Mutating a nanobody against a DnaB-like replicative helicase

The target is a DnaB-like replicative helicase from unclassified Caudoviricetes.

Target sequence: MENRNLSNLNPVRSVYTVIGSICQDTELLRHNDCQLKPEDFMQSLHRIVFKAINNIVFNASGDRVTNITAIDIDNYLSSYPTQYKVWNEQKGYDYIQNCLEHANKETFWQSYDLLKKCLY

Starting nanobody, numbered sequentially: QVQLQESGGGLVQAGGSLRLSCAASGSPLSTKSVGWYRQAPGKEREFVAAISRQGRTLYADSVKGRFTISRDNAKNTVYLQMNSLKPEDTAVYYCAVIIFVTNRAGYWGQGTQVTVSS

Folding the sequences together gives this model.
């Protein structure tokens, strides 16, 4: 687990739980009370991953994607060279694995609240 | 356009092994993520394993530790090594170019039957 100074960064564990839980159950992102934005994620990798997840969940085809894998994110980002470079350089697959290890639907809203509180 | 052909299926005793091949023509697989899926009679098609164009792999929980996906870009082929086979692995196995692992694939092969007897 990456050791971070909380005064400088979003709480990393809350980000892992939020992202990992959504990947396992995309209904969390569709919930009326979920108002996540890319700006809620301070690190470039976290922001790029959230943008990808958001576009996969709310895709124009209307397909209801219920879960998201690291391969889905990789495939999506591969069309965006600048973002794909960041994803690869910052080991996006390892990041998603860490997120999935922290996924917990029972504590999702607690982690969500901590993530939103960190910005203010 | 890409055409995919699976091979290597057959009848095998429980505990045995098979190696499936997914050969592509018409387009290189080196630029694509590829997955193996399976469908047992009367059941929905389910994800088995995937390999990204960077060589990263993903496995369904039911096959982790028993199955290995790999690619040989020089032969334009993706493989599924299946060890410790169980009767529950009996299905038609398909390879596909992946759009979304659990939801949507772009191009499918014809399938190859794997039957595991007890």
């Amino acid at each position: 687990m990456e050791n971070r100074n909380l005064s400088n960064l979003n709480p990393v564990r809350s980000v892992y739980t939020v992202i990992g839980s959504i990947c396992q159950d995309t209904e969390l992102l569709r919930h009326n009370d979920c108002q996540l934005k890319p700006e809620d994620f301070m690190q470039s990798l976290h922001r790029i991953v959230f943008k990808a997840i958001n576009n996969i969940v709310f895709n124009a085809s209307g397909d209801r994607v219920t879960n998201i894998t690291a391969i889905d994110i990789d495939n999506y980002l591969s069309s965006y060279p600048t973002q794909y470079k960041v994803w690869n350089e910052q080991k996006g697959y390892d990041y998603i694995q860490n997120c999935l290890e922290h996924a917990n639907k029972e504590t999702f809203w607690q982690s969500y609240d901590l993530l939103k509180k960190c910005l203010y | 356009q890409v055409q995919l052909q699976e091979s290597g299926g057959g009848l095998v005793q429980a505990g045995g092994s098979l190696r499936l091949s997914c050969a592509a023509s018409g387009s290189p697989l080196s630029t694509k993520s590829v997955g193996w899926y399976r469908q047992a009679p009367g059941k929905e098609r389910e994800f088995v394993a995937a390999i990204s164009r960077q060589g990263r792999t993903l496995y369904a929980d039911s096959v982790k530790g028993r199955f290995t996906i790999s690619r040989d870009n020089a032969k334009n082929t993706v493989y599924l090594q299946m060890n410790s086979l169980k009767p529950e692995d009996t299905a038609v196995y398909y390879c596909a170019v992946i759009i979304f692992v659990t939801n949507r694939a772009g191009y499918w092969g014809q399938g190859t039957q794997v039957t595991v007897s007890s």

All structures and changes in binding described here are computed, and none has been checked by measurement.

The first mutant, Leu58Asn with Asn103Lys, is predicted to impair binding severely relative to the starting design, our baseline. Originally, Leu58 in CDR2 rests against target Thr69, and Asn103 in CDR3 against target Val65. The mutant has no reliable placement, so its contacts are unknown, but losing a hydrophobic side chain and putting a charge beside valine could both hurt.

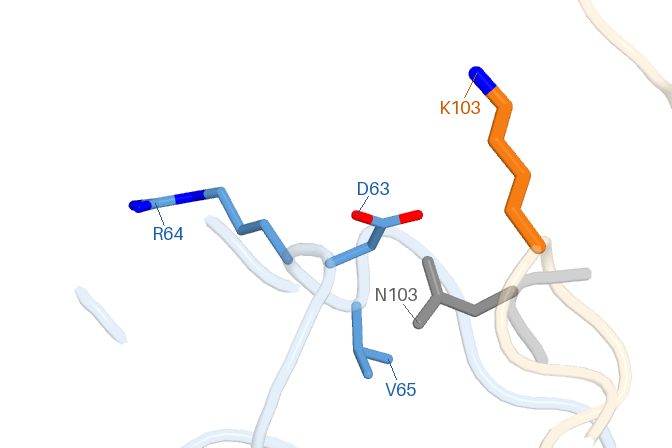
Asn103Lys near target Asp63, Arg64 and Val65, with the old side chain gray, the new one orange and target residues blue. The close-ups each come from a single predicted structure, whose polar contacts are dashed; a bond that most other predictions lack is treated as absent in the text.

As long as Ile99Ser, Phe100Ile and Asn103Gln are included, the binder is expected to fall far short of the baseline. Phe100 in CDR3 lies against target Ile56, Val65 and Asp72, while binder Ile99 only grazes that aspartate. Isoleucine may be too small to replace the ring, though the mutant's position is too uncertain to tell.

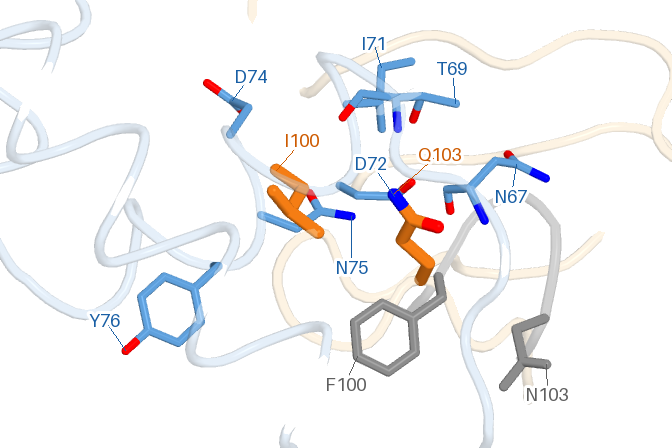
Phe100Ile and Asn103Gln overlaid on the baseline pose, with target Asn67, Asp72 and Asn75.

Against the baseline, Ile99Thr with Val101Lys sharply lowers predicted affinity. Binder Val101 nestles against target Thr69, Ile71 and Asp72, and its backbone hydrogen-bonds to that aspartate. Lysine might seem a natural partner for the acid, but no convincing complex forms, suggesting that this spot prefers a compact, nonpolar side chain.

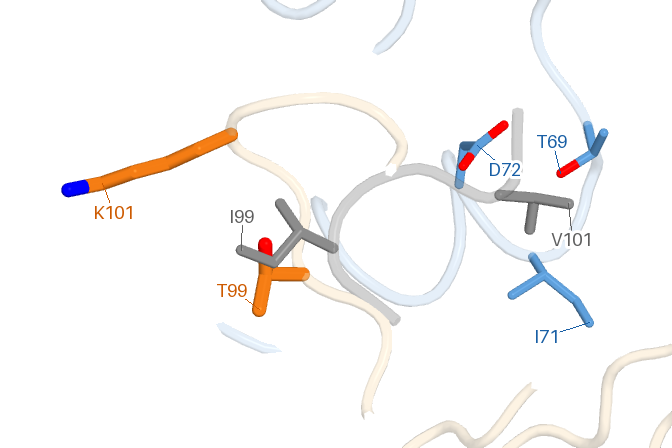
Val101Lys and Ile99Thr overlaid on the baseline pose, with target Thr69, Ile71 and Asp72.

With Ser52Arg and Gln54Met in CDR2, the modelled binder grips the target far worse. Ser52 lightly touches target Ile71 and Asp74, and Gln54 leans on target Tyr84. The mutant cannot be placed with confidence. Arginine may need more room than serine leaves, and methionine gives up glutamine's polar amide.

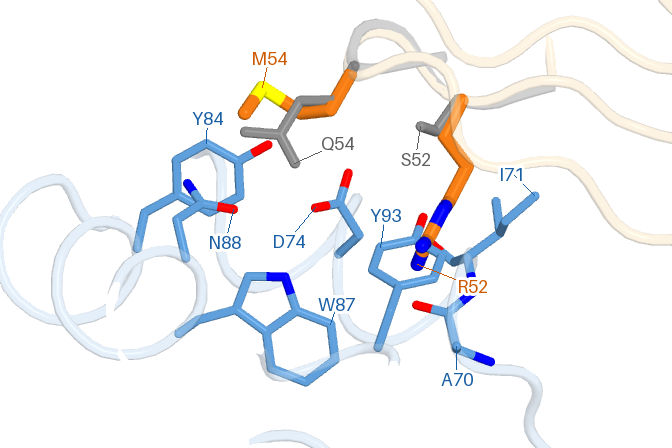
Ser52Arg and Gln54Met overlaid on the baseline pose, with target Ile71, Asp74 and Tyr84.

Leu58Arg with Thr102Ser is predicted to weaken binding greatly. In the baseline, Leu58 meets target Thr69 and Thr102 meets target Asn67. One mutation puts a charge at a packing contact and the other removes a methyl group, and either could explain why no dependable pose emerges.

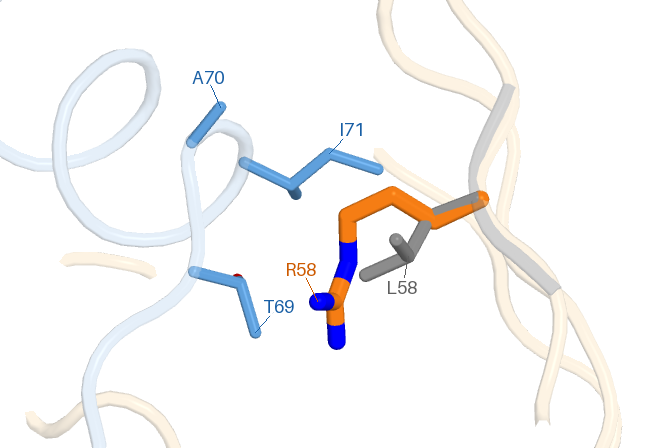
Leu58Arg overlaid on the baseline pose, with target Thr69, Ala70 and Ile71.

A binder carrying Gln54Leu, Phe100Arg and Asn103Thr is expected to underperform the baseline badly. The mutations alter the side chains facing target Tyr84, Ile56 and Val65, and leave the binding mode unresolved. Arginine is large, but its charge plausibly suits the target's isoleucine and valine less well than a phenyl ring does.

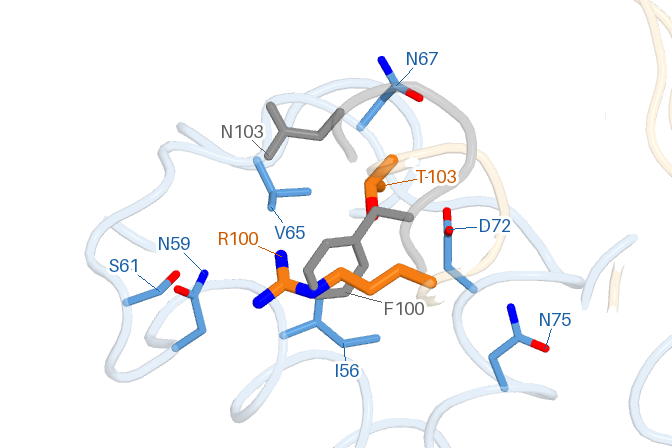
Phe100Arg and Asn103Thr overlaid on the baseline pose, with target Ile56, Val65 and Asp72.

Relative to the baseline, Ser52Leu with Asn103Trp lowers computed affinity steeply. Both add bulk, one beside target Ile71 and Asp74 and the other beside target Val65. Crowding is a reasonable guess, although there is no trustworthy structure of the mutant to show it.

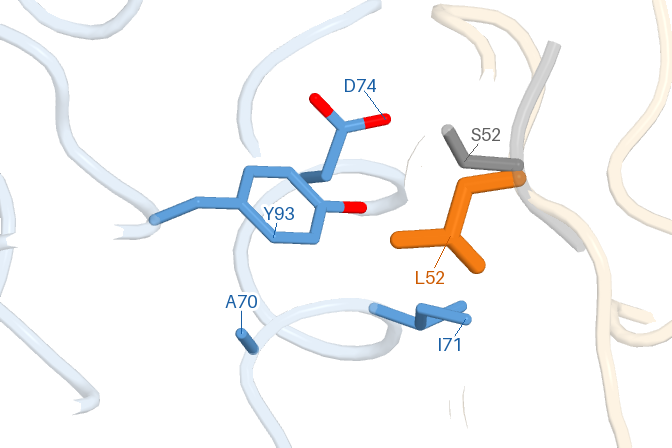
Ser52Leu overlaid on the baseline pose, with target Ile71, Asp74 and Tyr93.

With Ile98Phe and Ile99Leu, the predicted grip is much poorer. These CDR3 isoleucines only brush target Asn75 and Asp72, respectively, so their contacts do not explain why the mutant finds no clear pose. They may help shape the loop that presents binder Phe100 and Val101.

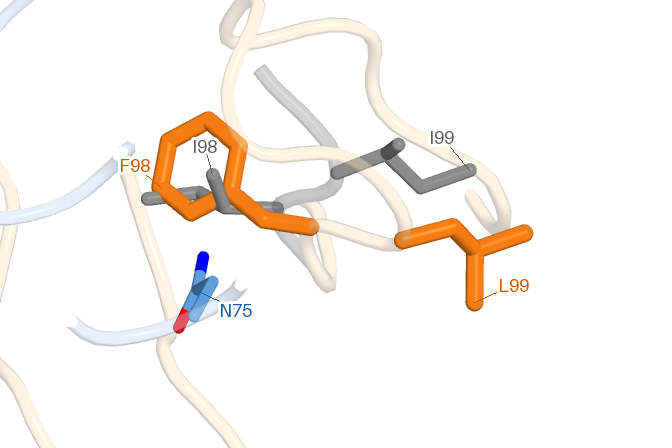
Ile98Phe and Ile99Leu overlaid on the baseline pose, with target Asn75.

Gln54Met with Leu58Thr is predicted to do serious harm to binding. The original residues lie against target Tyr84 and Thr69, respectively, while the new ones cannot be located reliably. Threonine may lack leucine's reach, but Gln54Met has now appeared in two poor mutants and is equally suspect.

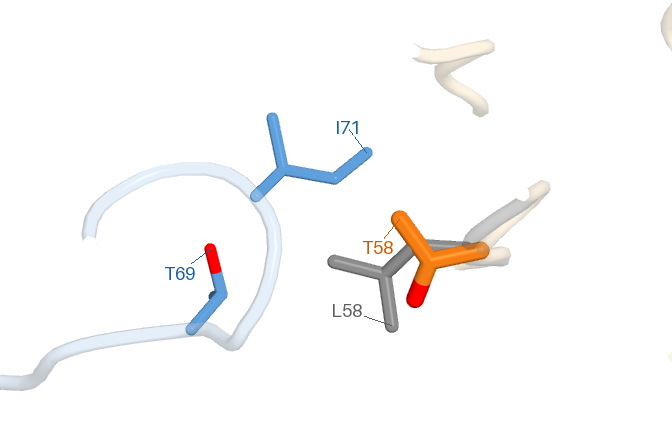
Leu58Thr overlaid on the baseline pose, with target Thr69 and Ile71.

As long as it carries Arg53Phe and Phe100Ser, the binder is expected to trail far behind the baseline. Arg53 in CDR2 hydrogen-bonds to target Ser78, which a phenyl ring cannot do. Serine at binder position 100 also offers little surface to target Ile56 and Val65, a plausible reason that no well-defined complex appears.

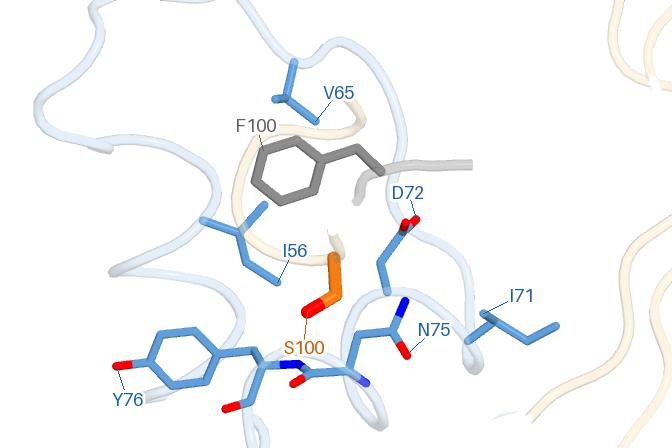
Phe100Ser overlaid on the baseline pose, with target Ile56, Val65 and Asp72.

Compared with the baseline, Ala50Leu with Gln54Ser greatly reduces predicted affinity. Ala50 in CDR2 just reaches target Ile71, and Gln54 sits against target Tyr84. Leucine may be too large for the first site and serine too short for the second, though the mutant's pose is uncertain.

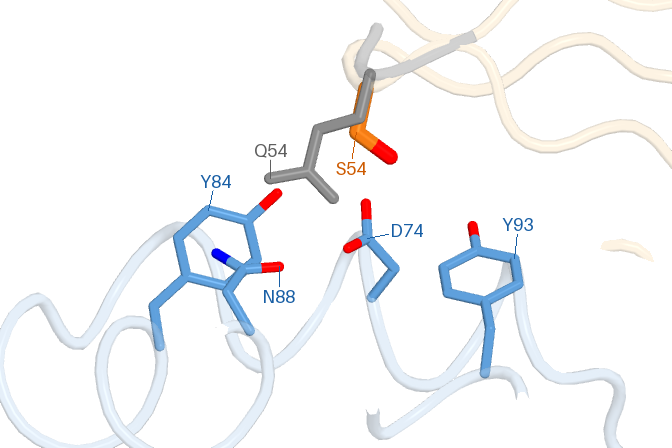
Gln54Ser overlaid on the baseline pose, with target Tyr84, Asn88 and Tyr93.

With Val101Glu and Asn103Asp, the modelled binder holds the target far more weakly. Two acids replace neutral residues that touched target Thr69, Ile71, Asp72 and Val65. No firm placement results, perhaps because target Asp72 repels the glutamate or because burying charge here is costly.

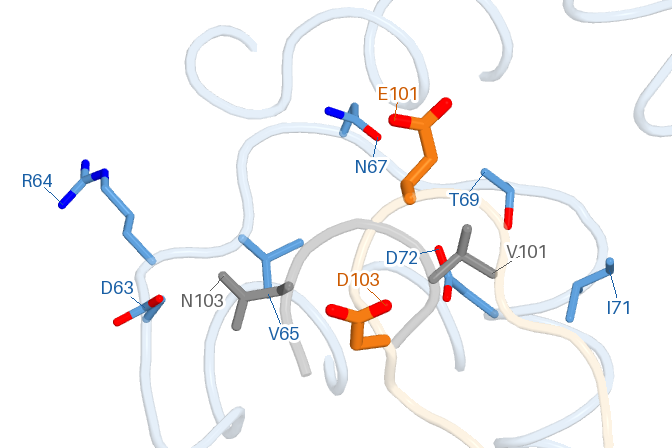
Val101Glu and Asn103Asp with target Asp63, Val65, Ile71 and Asp72.

Leu29Ile with Thr102Tyr is predicted to improve binding over the baseline, which is still the starting design. Where Thr102 met target Asn67, Tyr102 lies against target Thr69, and binder Asn103 gains a hydrogen bond to the backbone of target Arg64. Position 29 in CDR1 makes no lasting contact before or after. The broad ring seems the likelier contributor, but neither mutation is tested alone. Both enter the baseline.

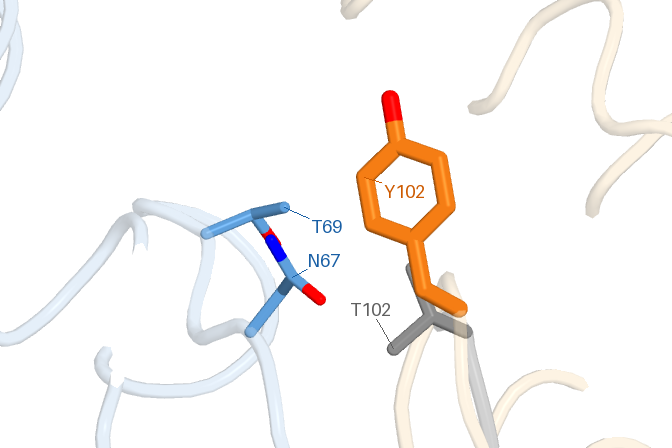
Thr102Tyr with target Asn67 and Thr69.

With Ser33Ala and Asn103Ser included, the binder is expected to outbind this new baseline. Ser33 in CDR1 loses its hydrogen bond to target Asn75, and alanine only skims target Ile71 and Asn75. Position 103 trades its bond to target Arg64 and its packing against target Val65 for light contact along that loop. Meanwhile, binder Arg53 settles against target Ser78. These contacts do not readily explain the gain, though smaller side chains may let the surfaces fit better. Both mutations are kept.

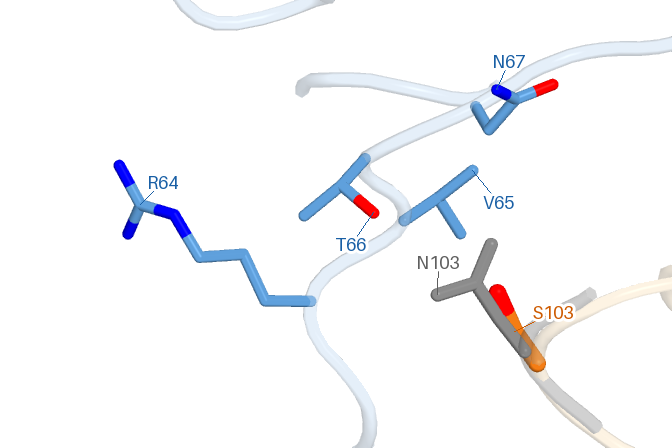
Asn103Ser with target Arg64, Val65, Thr66 and Asn67.

From that baseline, Val34Met, Arg53Ser and Gly106Glu raise predicted affinity. Arg53 gives up its hydrogen bond and packing with target Ser78, and serine only grazes target Asp74 and Tyr84. Binder Ala33 now rests on target Asn75, while binder Gln54 loses a hydrogen bond to target Asn88. Positions 34 in CDR1 and 106 in CDR3 have no consistent target contact, so any benefit from them is presumably indirect. All three carry forward.

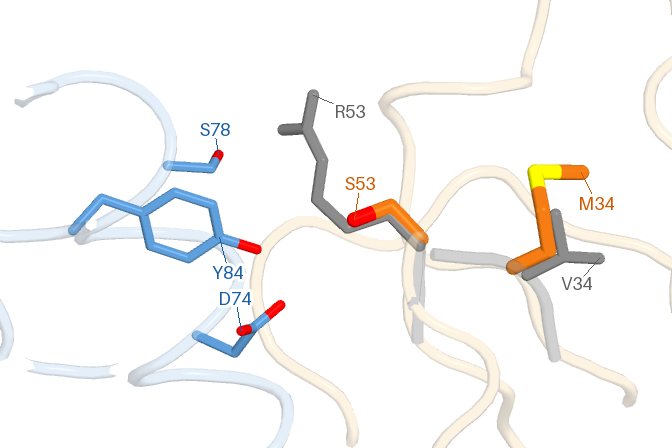
Arg53Ser and Val34Met with target Asp74, Ser78 and Tyr84.

With Ala33Gly and Phe100Asp, the binder is predicted to grip far worse. In the baseline, Ala33 contacts target Asn75, and Phe100 covers target Ile56, Ala60, Val65 and Asp72. The mutant has no credible pose. Glycine removes a methyl group, and aspartate seems ill suited to a largely hydrophobic patch that already borders an acid.

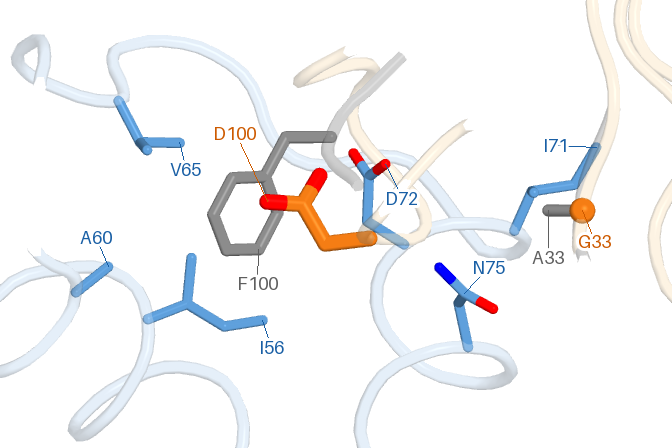
Phe100Asp and Ala33Gly overlaid on the baseline pose, with target Ile56, Val65, Asp72 and Asn75.

Gln54Asn with Phe100Gly is predicted to impair binding heavily. Binder Gln54 now hydrogen-bonds to target Tyr84, which the shorter asparagine may not reach. Glycine leaves no side chain to cover target Ile56, Ala60 and Val65. Either loss could account for the mutant's poorly defined placement.

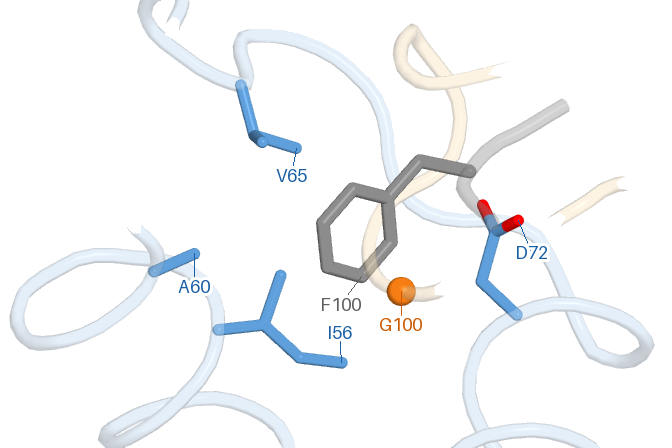
Phe100Gly overlaid on the baseline pose, with target Ile56, Ala60, Val65 and Asp72.

As long as Ala50Leu and Ile98Pro are present, the binder is expected to bind far less well than the baseline. Leu50 makes fuller contact with target Ile71 than alanine did, but Pro98 loses the backbone hydrogen bond that Ile98 made to target Asn75. Binder Ala33 also loses its packing there, and Phe100 exchanges target Ala60 and Asp72 for target Asn59. Proline may distort CDR3, or leucine may nudge the binder out of place. Neither is kept.

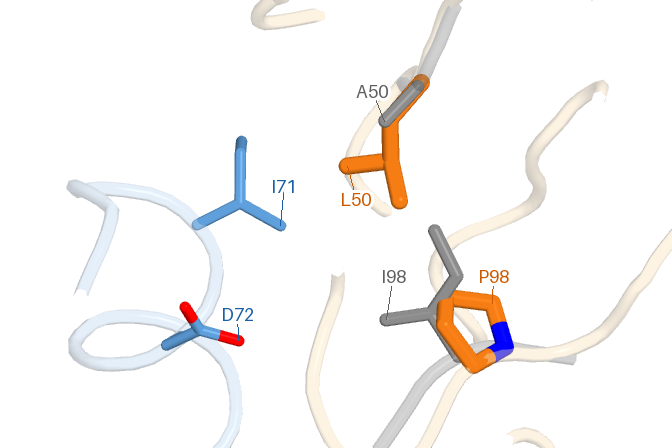
Ile98Pro and Ala50Leu with target Ile71 and Asp72.

The best design combines Leu29Ile, Ser33Ala, Val34Met, Arg53Ser, Thr102Tyr, Asn103Ser and Gly106Glu. It is predicted to bind far better than the start, with a confidently modelled interface.

Final sequence: QVQLQESGGGLVQAGGSLRLSCAASGSPISTKAMGWYRQAPGKEREFVAAISSQGRTLYADSVKGRFTISRDNAKNTVYLQMNSLKPEDTAVYYCAVIIFVYSRAEYWGQGTQVTVSS

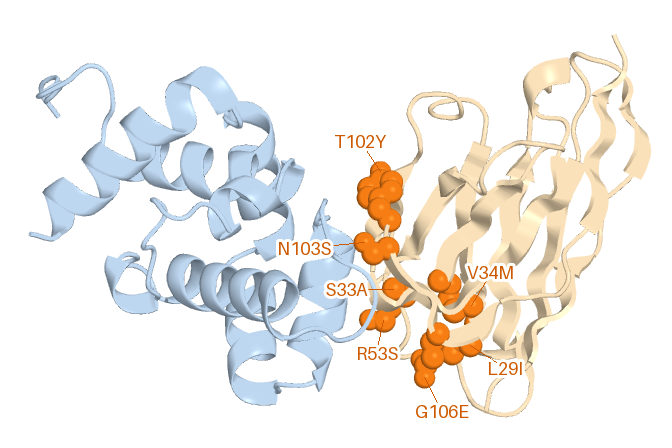
The final complex, with the target pale blue, the binder pale orange and side chains that differ from the start as orange spheres.

The predictions favor a binder built around CDR3, with the caveat that no mutation is tested alone. They favor aromatic Phe100 over target Ile56, Ala60, Val65 and Asp72, and compact Val101 against target Thr69, Ile71 and Asp72. Next come the broad Tyr102, which in the final model reaches both target Asn67 and Thr69, and the small Ser103 beside target Val65. Loop shape probably matters too: binder Ile98 and Ile99 make backbone hydrogen bonds to target Asn75, Val101 makes one to target Asp72, and Arg104 bonds to target Ser61.

Around that core, the preferred design has small Ala33 against target Asn75 and hydrophobic Leu58 against target Thr69. Polar Ser52 and Gln54 hydrogen-bond to target Tyr93 and Tyr84, respectively, while binder Arg56 lies along target Tyr93 and forms a salt bridge with target Asp94. On the binder, the predictions argue against replacing Phe100, Gln54, Leu58, Ile98 or Ile99, putting either charge at 101 or 103, and adding bulk at 50, 52 or 103.